# Side-chain swaps in an antibody Fv directed at FliS

The target is the flagellar secretion chaperone FliS from Paenibacillaceae.

Target sequence: MISNFNGYQAYQKNKYETASPHRLITMLYDGAIRFMNQSIANVQAQDIEATNLSLSRAQEIVNELIACLNFEEGNDIAVNLNNLYRYVIDLLIKANIQKSIEPINEAISIIKEIREAWMAIGKEVQMNG

Starting Fv: VH: QVQLQESGPGLVAPSQSLSITCTVSGFSHSLLMVNWVRQPPGKGLEWLGMIIVDEETTYNSALKSRLSISKDNSKSQVFLKMNSLHTDDTARYYCARGKKLVMAYWGQGTTVTVSS VL: DIVLTQSPASLSASVGETVTITCRASGNVRRYLAWYQQKQGKSPQLLVYYTDKLEDGVPSRFSGSGSGTQYSLKINSLQPDDFGSYYCQHINSSRTFGGGTKLEIK

Here is the predicted structure of the unmutated complex.
Amino acid sequence: MISNFNGYQAYQKNKYETASPHRLITMLYDGAIRFMNQSIANVQAQDIEATNLSLSRAQEIVNELIACLNFEEGNDIAVNLNNLYRYVIDLLIKANIQKSIEPINEAISIIKEIREAWMAIGKEVQMNG
Amino acid sequence: QVQLQESGPGLVAPSQSLSITCTVSGFSHSLLMVNWVRQPPGKGLEWLGMIIVDEETTYNSALKSRLSISKDNSKSQVFLKMNSLHTDDTARYYCARGKKLVMAYWGQGTTVTVSS
Amino acid sequence: DIVLTQSPASLSASVGETVTITCRASGNVRRYLAWYQQKQGKSPQLLVYYTDKLEDGVPSRFSGSGSGTQYSLKINSLQPDDFGSYYCQHINSSRTFGGGTKLEIK
């Protein structure tokens, strides 16, 4: 009984993930968070070149997330995400100018919340299955 | 402009390994979403795999056990390794840089022939 | 993995004609589908992403459409430079290509 229910949930989750770019977007979130964490360590080490590089890599990933929103032009969720992503870009630029970690921590918090909501779409499929 | 150039061995014997290098120029240090695609003579395109960020990879499920993709950001290079080659692996191999989840920039490709 | 079946496998047409190439998916691809053009002896080039969005620099005589499992690429008023092969691709983590359609001059 429980095994049949779990099998149905796994089937629905796999079908959803194979049809959509869900995993690719998840990998972008994870990469952005990783570079932002690297940048905190680089700021603390006072390594200017590594700080510039790691923040630049994080920004590139967030810009790719913004570019992916163009597939959904005109919906309110895409508009709100666009605003949040652009705010994250502003935080990373500020962190690089100031060589400070507080804006980076805020950027990480925002991306993690978006990532959790993104992951919840897959969990909803599992629960409804 | 964005340019990608593949460099490979040309001729390889069966059961050996293939190593191909993709050099990307005209971009920042980041090698975001670099894909590998092959095309056997007279046939269609076959996607092999992608490295999204430094450690995030995904592969063609039929070839996954024989493939690995890695990169060196300091050299702006991405590497494809394929083990246990067969004559059916003869193809032109391309690297392509992703944008908006699609392959927007392609190299010229390099031909690899697998023959005894 | 989702299988993409293109039809026709080959097609002959004259300059000035309008042609349509189809791509059928074995399951819903949620409009995450791209089209590529490959001219003889050249690398593929992106034409269309997310079903109906043209890549920068692609002439407006190309258009994509579709939903669910059925997708099409339409080429209005064929030019000599349009002959070659066309591939659809599912834009997910498996990134499968269709088998291709060869467009030849009649």

Every structure and outcome here is computed, and none has been checked by experiment. Numbering is sequential along each chain, with H: and L: marking the antibody's heavy and light chains and target residues left unprefixed.

## L:Tyr49 to Leu, L:Asn92 to Thr

This variant has leucine in place of L:Tyr49, which rests against Phe71, and threonine in place of L:Asn92, which hydrogen-bonds to the Thr18 backbone. Its predicted binding is on par with the parent sequence, which stays.

Both contacts go and the pose shifts, bringing H:Thr58 against Glu17 and Ala19. That new footing may offset the losses.

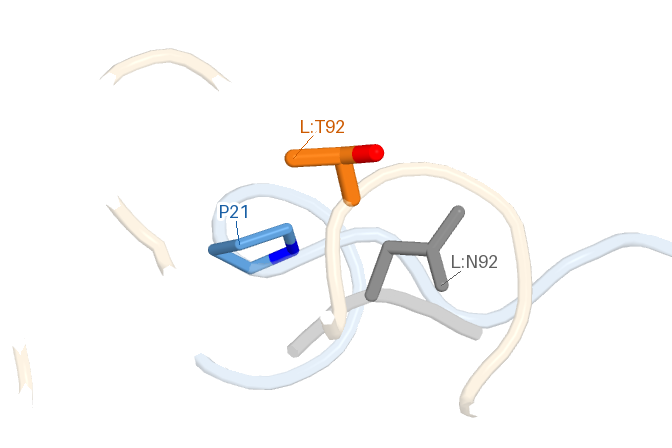
Threonine in place of L:Asn92 near Pro21, with the old binder laid onto the new pose, the old side chain gray, the new one orange and target residues blue. Each close-up shows one of several predicted models, with close polar atoms joined by dashes; the discussion ignores those that don't recur across predictions.

## H:Leu32 to Phe, H:Asp54 to Phe, H:Thr58 to Ser

Phenylalanine goes in place of both H:Leu32, which packs against Ile61 and Glu64, and H:Asp54, which grazes Arg34 and Phe35. Serine replaces H:Thr58, just within reach of Leu24. With these swaps, the binder is predicted to bind much more loosely, and they are dropped.

H:Phe32 meets Glu60 and Glu64, and H:Phe54 meets Gly31, Arg34 and Phe35. However, H:Val53 loses Phe35 and Ile61, so the rings may crowd out existing hydrophobic packing.

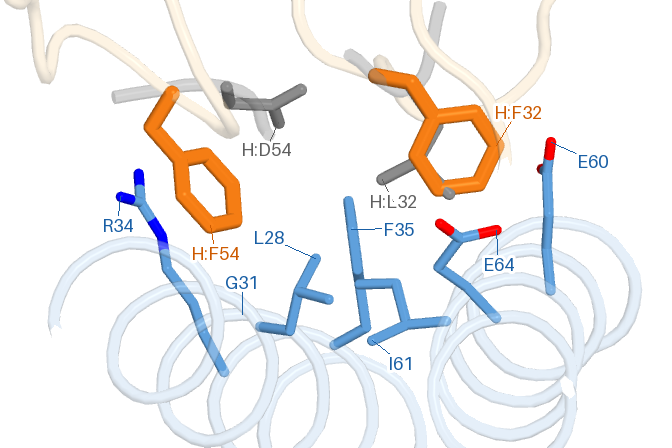
Phenylalanine in place of H:Leu32 and H:Asp54, with Arg34, Phe35, Glu60, Ile61 and Glu64.

## H:Ser28 to Tyr, L:Asn92 to Tyr, L:Arg95 to Val

Tyrosine replaces both H:Ser28, which has no stable contact, and L:Asn92, the partner of Thr18. Valine replaces L:Arg95, which brushes Leu24. Compared with the parent sequence, the variant shows a large predicted loss of affinity and is discarded.

L:Tyr92 reaches Pro21, but the pose moves, and L:Arg30 and L:Tyr32 lose Ala19 and Ser20 respectively. The ring may be too bulky beside this target loop.

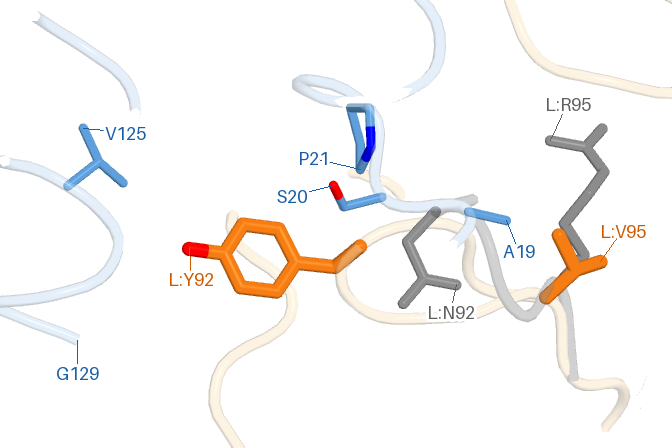
Tyrosine in place of L:Asn92 and valine in place of L:Arg95 near Ala19, Ser20 and Pro21, with the old binder laid onto the new pose.

## H:Thr58 to Tyr, H:Lys99 to Asn, L:Tyr49 to Val

The swaps are tyrosine in place of H:Thr58, asparagine in place of H:Lys99 and valine in place of L:Tyr49. The first two old residues skim Leu24 and Glu64 respectively, while the third leans on Phe71. The predicted grip loosens sharply, so the parent sequence stands.

The complex cannot be placed reliably, leaving no contacts to show which swap is responsible.

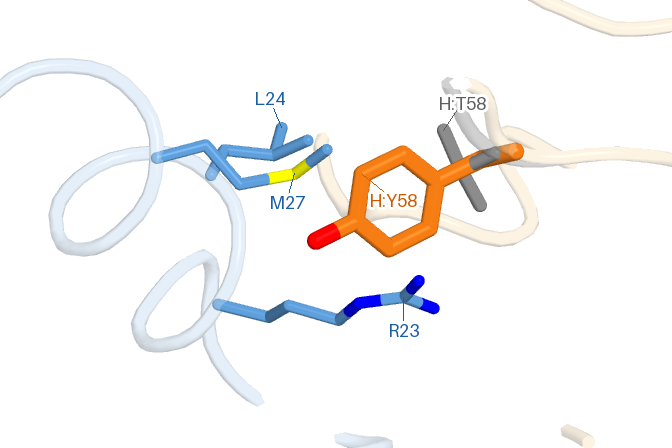
Tyrosine in place of H:Thr58 near Arg23, Leu24 and Met27, with the variant laid onto the earlier pose.

## H:His29 to Ile, H:Ile52 to Tyr, L:Ile91 to Phe

Isoleucine replaces the noncontacting H:His29, and phenylalanine replaces L:Ile91 at the edge of Pro21. Tyrosine goes in place of H:Ile52, which nestles against Leu24, Met27 and Leu28. This binder is expected to engage FliS far less tightly than the parent sequence and is set aside.

No dependable pose emerges. A polar-tipped ring could fit that aliphatic patch poorly, though the other swaps may contribute.

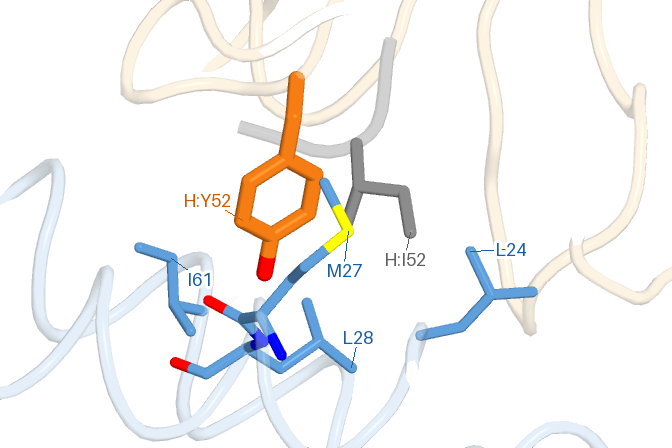
Tyrosine in place of H:Ile52, with Leu24, Met27, Leu28 and Ile61.

## L:Val29 to Ser, L:Tyr49 to Phe, L:Tyr50 to Asn

Serine replaces L:Val29, which grazes Ala19. Phenylalanine goes in place of L:Tyr49 and asparagine in place of L:Tyr50, both neighbors of Phe71. Predicted binding is looser, and the parent sequence is kept.

Neither new residue holds Phe71, and light-chain packing on Ala19 and Leu24 thins. Since L:Tyr49 was replaced earlier without net cost, losing both aromatic contacts together may be what matters.

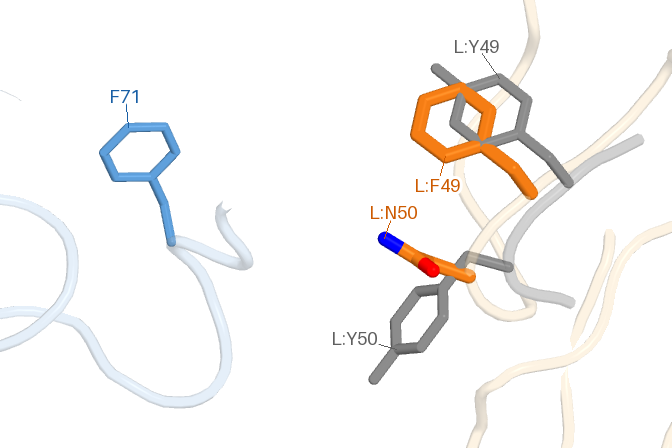
Asparagine in place of L:Tyr50 and phenylalanine in place of L:Tyr49, beside Phe71.

## H:Leu32 to Thr, L:Tyr32 to Pro

Threonine replaces H:Leu32, which lies against Ile61 and Glu64, and proline replaces L:Tyr32, which covers Ser20, Pro21 and Phe71. Once these swaps are made, the binder is predicted to bind far more weakly, and neither is retained.

The pose is uncertain. Both swaps remove packing surface, and proline could also distort CDR-L1.

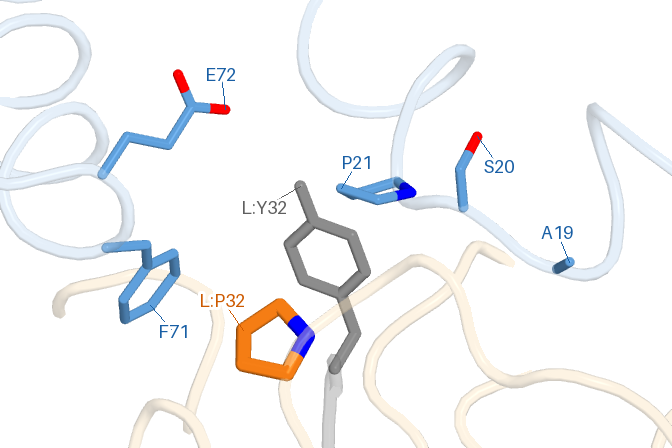
Proline in place of L:Tyr32 near Ser20, Pro21 and Phe71, with the variant laid onto the earlier pose.

## H:Val53 to Thr, H:Asp54 to Glu, L:Asn92 to Leu

Threonine goes in place of H:Val53, which sits against Gly31, Phe35 and Ile61. Glutamate replaces H:Asp54 near Arg34, and leucine replaces L:Asn92 at Thr18. Relative to the parent sequence, computed affinity falls steeply, and the variant is dropped.

There is no trustworthy pose to inspect. A hydroxyl on valine's hydrophobic patch is one suspect, and a leucine unable to make the Thr18 hydrogen bond is another.

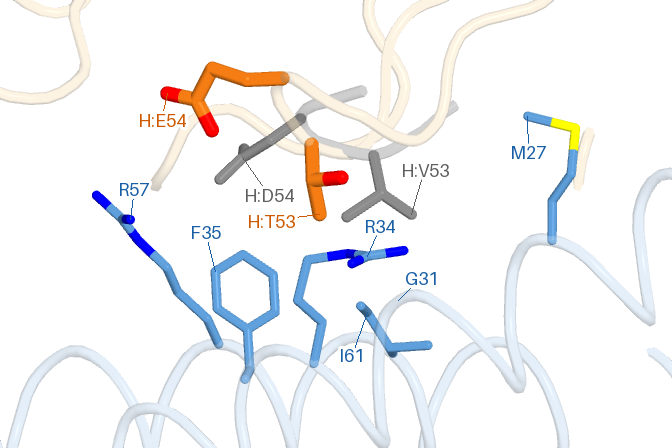
Threonine in place of H:Val53 and glutamate in place of H:Asp54, with Gly31, Arg34, Phe35 and Ile61.

## L:Arg31 to Asn, L:Asn92 to Leu, L:Arg95 to Tyr

Asparagine replaces L:Arg31, which has no lasting contact, leucine replaces L:Asn92 at Thr18, and tyrosine replaces L:Arg95 near Leu24. The modelled grip is greatly loosened, leaving the parent sequence unchanged.

Again the binder has no convincing placement. L:Leu92 is shared with the preceding variant, which is suggestive, but it is never tested alone.

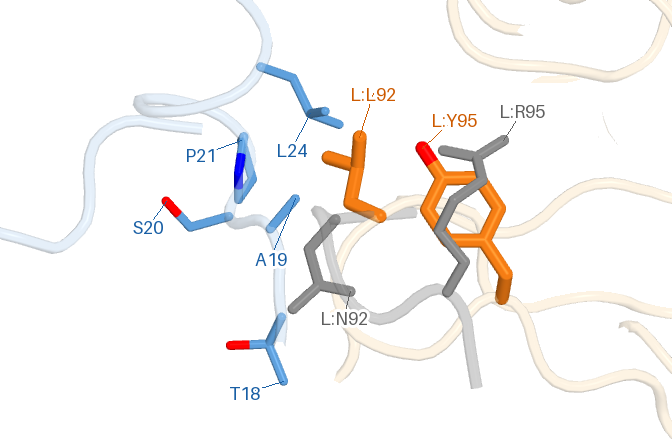
Leucine in place of L:Asn92 and tyrosine in place of L:Arg95, with Thr18, Ala19, Pro21 and Leu24.

## H:Val34 to Ile, H:Glu56 to Gly, H:Arg97 to Lys

Isoleucine replaces H:Val34 and lysine replaces H:Arg97, neither in steady contact with FliS. Glycine goes in place of H:Glu56, which packs against Met27 and forms a salt bridge with Arg34. This binder is predicted to engage the target more tightly and becomes the parent sequence.

The contacts do not explain the gain: H:Gly56 gives up the salt bridge and only brushes Met27, while the other new residues remain clear of the target. An indirect effect on loop shape is possible.

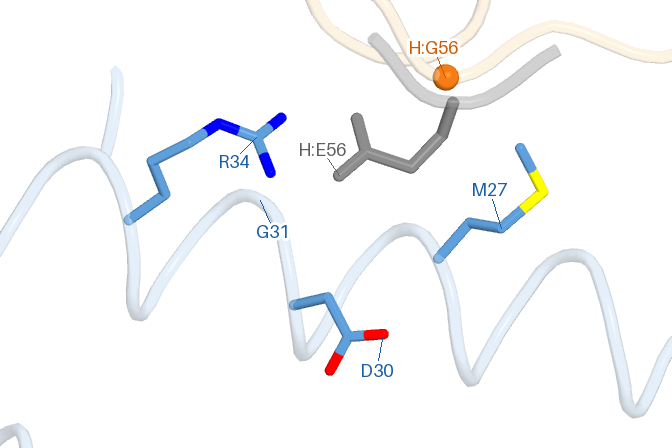
Glycine in place of H:Glu56, with Met27, Asp30, Gly31 and Arg34.

## H:Thr58 to Phe, L:Ser94 to Gly

Phenylalanine goes in place of H:Thr58, which skims Arg23 and Leu24, and glycine in place of L:Ser94, which has no stable contact. Predicted binding is tighter than for the parent sequence, and both swaps are carried forward.

H:Phe58 spreads across Glu17, Thr18, Ala19, Leu24 and Met27, while L:Gly94 grazes Thr18. The pose shifts, adding H:Leu32 against Leu28 and an H:Lys97 salt bridge to Glu60, at the cost of some packing, including H:Val53 on Ile61. The ring plausibly fills space between the target's loop and helix, perhaps accommodated by the glycine. Tyrosine here accompanied a large predicted loss, so its hydroxyl or the surrounding sequence may matter.

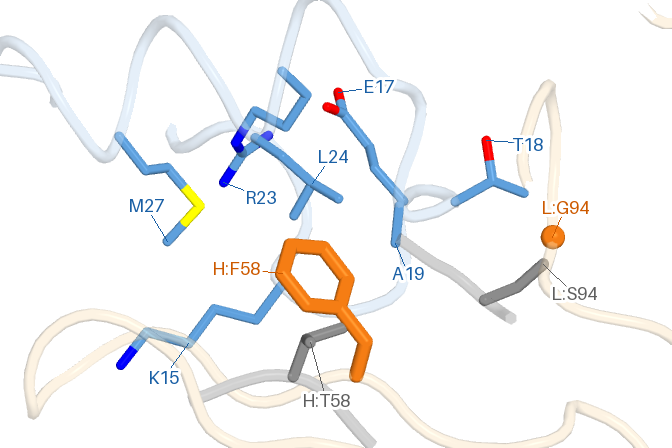
Phenylalanine in place of H:Thr58 and glycine in place of L:Ser94, with Glu17, Thr18, Ala19, Leu24 and Met27.

## H:Leu32 to Thr, H:Ile52 to Leu, L:Arg95 to Asn

Threonine replaces H:Leu32, now against Leu28, Glu60, Ile61 and Glu64. Leucine replaces H:Ile52 on Leu24 and Met27, and asparagine replaces L:Arg95 near Ala19 and Leu24. So altered, the binder is expected to bind much more loosely, and the swaps are discarded.

No reliable pose results. As before, threonine may be too short and polar to do the work of H:Leu32, though the swaps cannot be separated.

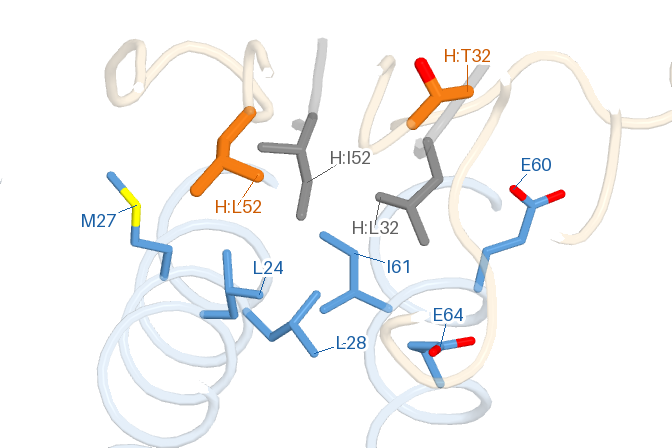
Leucine in place of H:Ile52 and threonine in place of H:Leu32, with Leu24, Met27, Leu28, Ile61 and Glu64.

## H:His29 to Gln, H:Asp54 to Glu

Glutamine replaces the noncontacting H:His29, and glutamate replaces H:Asp54, now salt-bridged to Arg57. Against the parent sequence, predicted affinity is essentially unchanged, so the parent stays.

H:Glu54 trades Arg57 for packing on Phe35. The H:Lys97 salt bridge and the H:Leu101 backbone hydrogen bond to Glu64 also lapse, suggesting that these polar links are not individually decisive.

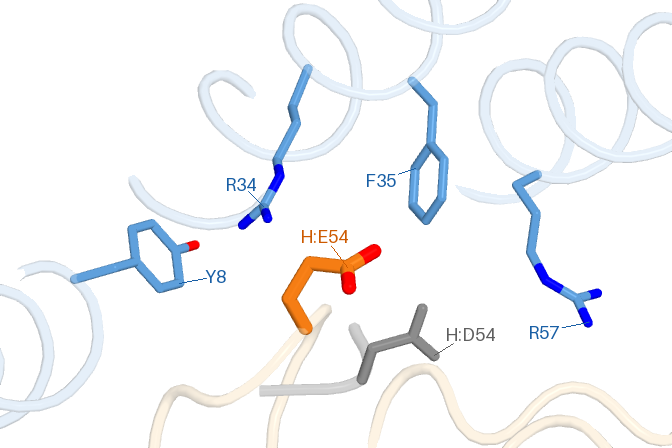
Glutamate in place of H:Asp54, with Arg34, Phe35 and Arg57.

## H:Gly56 to Glu, L:Arg95 to Tyr

Glutamate returns in place of H:Gly56 beside Met27, and tyrosine replaces L:Arg95 at the fringe of Ala19 and Leu24. The predicted grip stays about as it was, and neither swap is kept.

H:Glu56 recovers Met27 and the Arg34 salt bridge, and L:Tyr95 packs against Ala19 and Leu24. The added contacts bring no net benefit, perhaps because desolvating the glutamate offsets them.

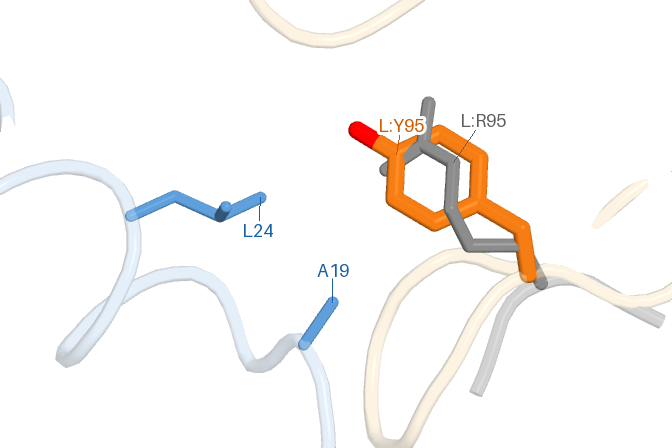
Tyrosine in place of L:Arg95, with Ala19 and Leu24.

## H:Asp54 to Glu, L:Asn92 to Asp

Glutamate replaces H:Asp54, the partner of Arg57, and aspartate replaces L:Asn92, which now only brushes Ser20 and Pro21. This binder is predicted to engage FliS about as tightly as the parent sequence, which is retained.

H:Glu54 again settles on Phe35, and L:Asp92 keeps the same glancing contacts. Both sites seem to tolerate a conservative change.

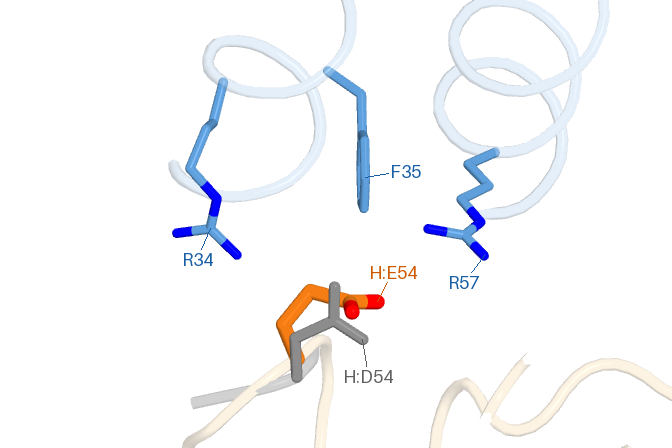
Glutamate in place of H:Asp54, alongside Arg34, Phe35 and Arg57.

## The resulting design and what FliS favors

The best design carries H:Ile34, H:Gly56, H:Phe58, H:Lys97 and L:Gly94. It has a confidently modelled interface and is predicted to bind far better than the starting Fv.

Final Fv: VH: QVQLQESGPGLVAPSQSLSITCTVSGFSHSLLMINWVRQPPGKGLEWLGMIIVDEGTFYNSALKSRLSISKDNSKSQVFLKMNSLHTDDTARYYCAKGKKLVMAYWGQGTTVTVSS VL: DIVLTQSPASLSASVGETVTITCRASGNVRRYLAWYQQKQGKSPQLLVYYTDKLEDGVPSRFSGSGSGTQYSLKINSLQPDDFGSYYCQHINSGRTFGGGTKLEIK

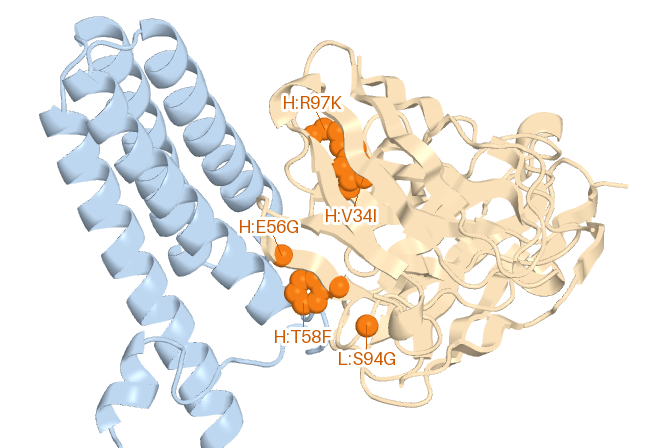
The whole final complex, with the target pale blue, the binder pale orange and side chains that differ from the start as orange spheres.

The predictions favor hydrophobic cover for the target's helical face. Aliphatic H:Leu32, H:Ile52, H:Val53 and H:Leu101, with H:Met50, collectively cover Pro21, Leu24, Ile25, Met27, Leu28 and Ile61. Phenylalanine at H:58, introduced with glycine at L:94, extends that cover to the Glu17–Ala19 loop, while L:Tyr32 rests on Pro21 and L:Tyr50 on Asn70.

Around this core, H:Asp54 pairs with Arg57, H:Glu55 with Arg34, and H:Lys97 and H:Ser30 with Glu60, while the CDR-H3 backbone hydrogen-bonds to Glu64. Several of these polar contacts appear negotiable, and either acidic residue serves at H:54. Small polar side chains suit L:92.

The predictions argue against rings or threonine at H:32, replacing H:Ile52 or H:Val53, proline at L:32, bulky hydrophobes at L:92, and removing L:Tyr49 and L:Tyr50 together. Each warning comes from combined swaps, so none convicts a single residue.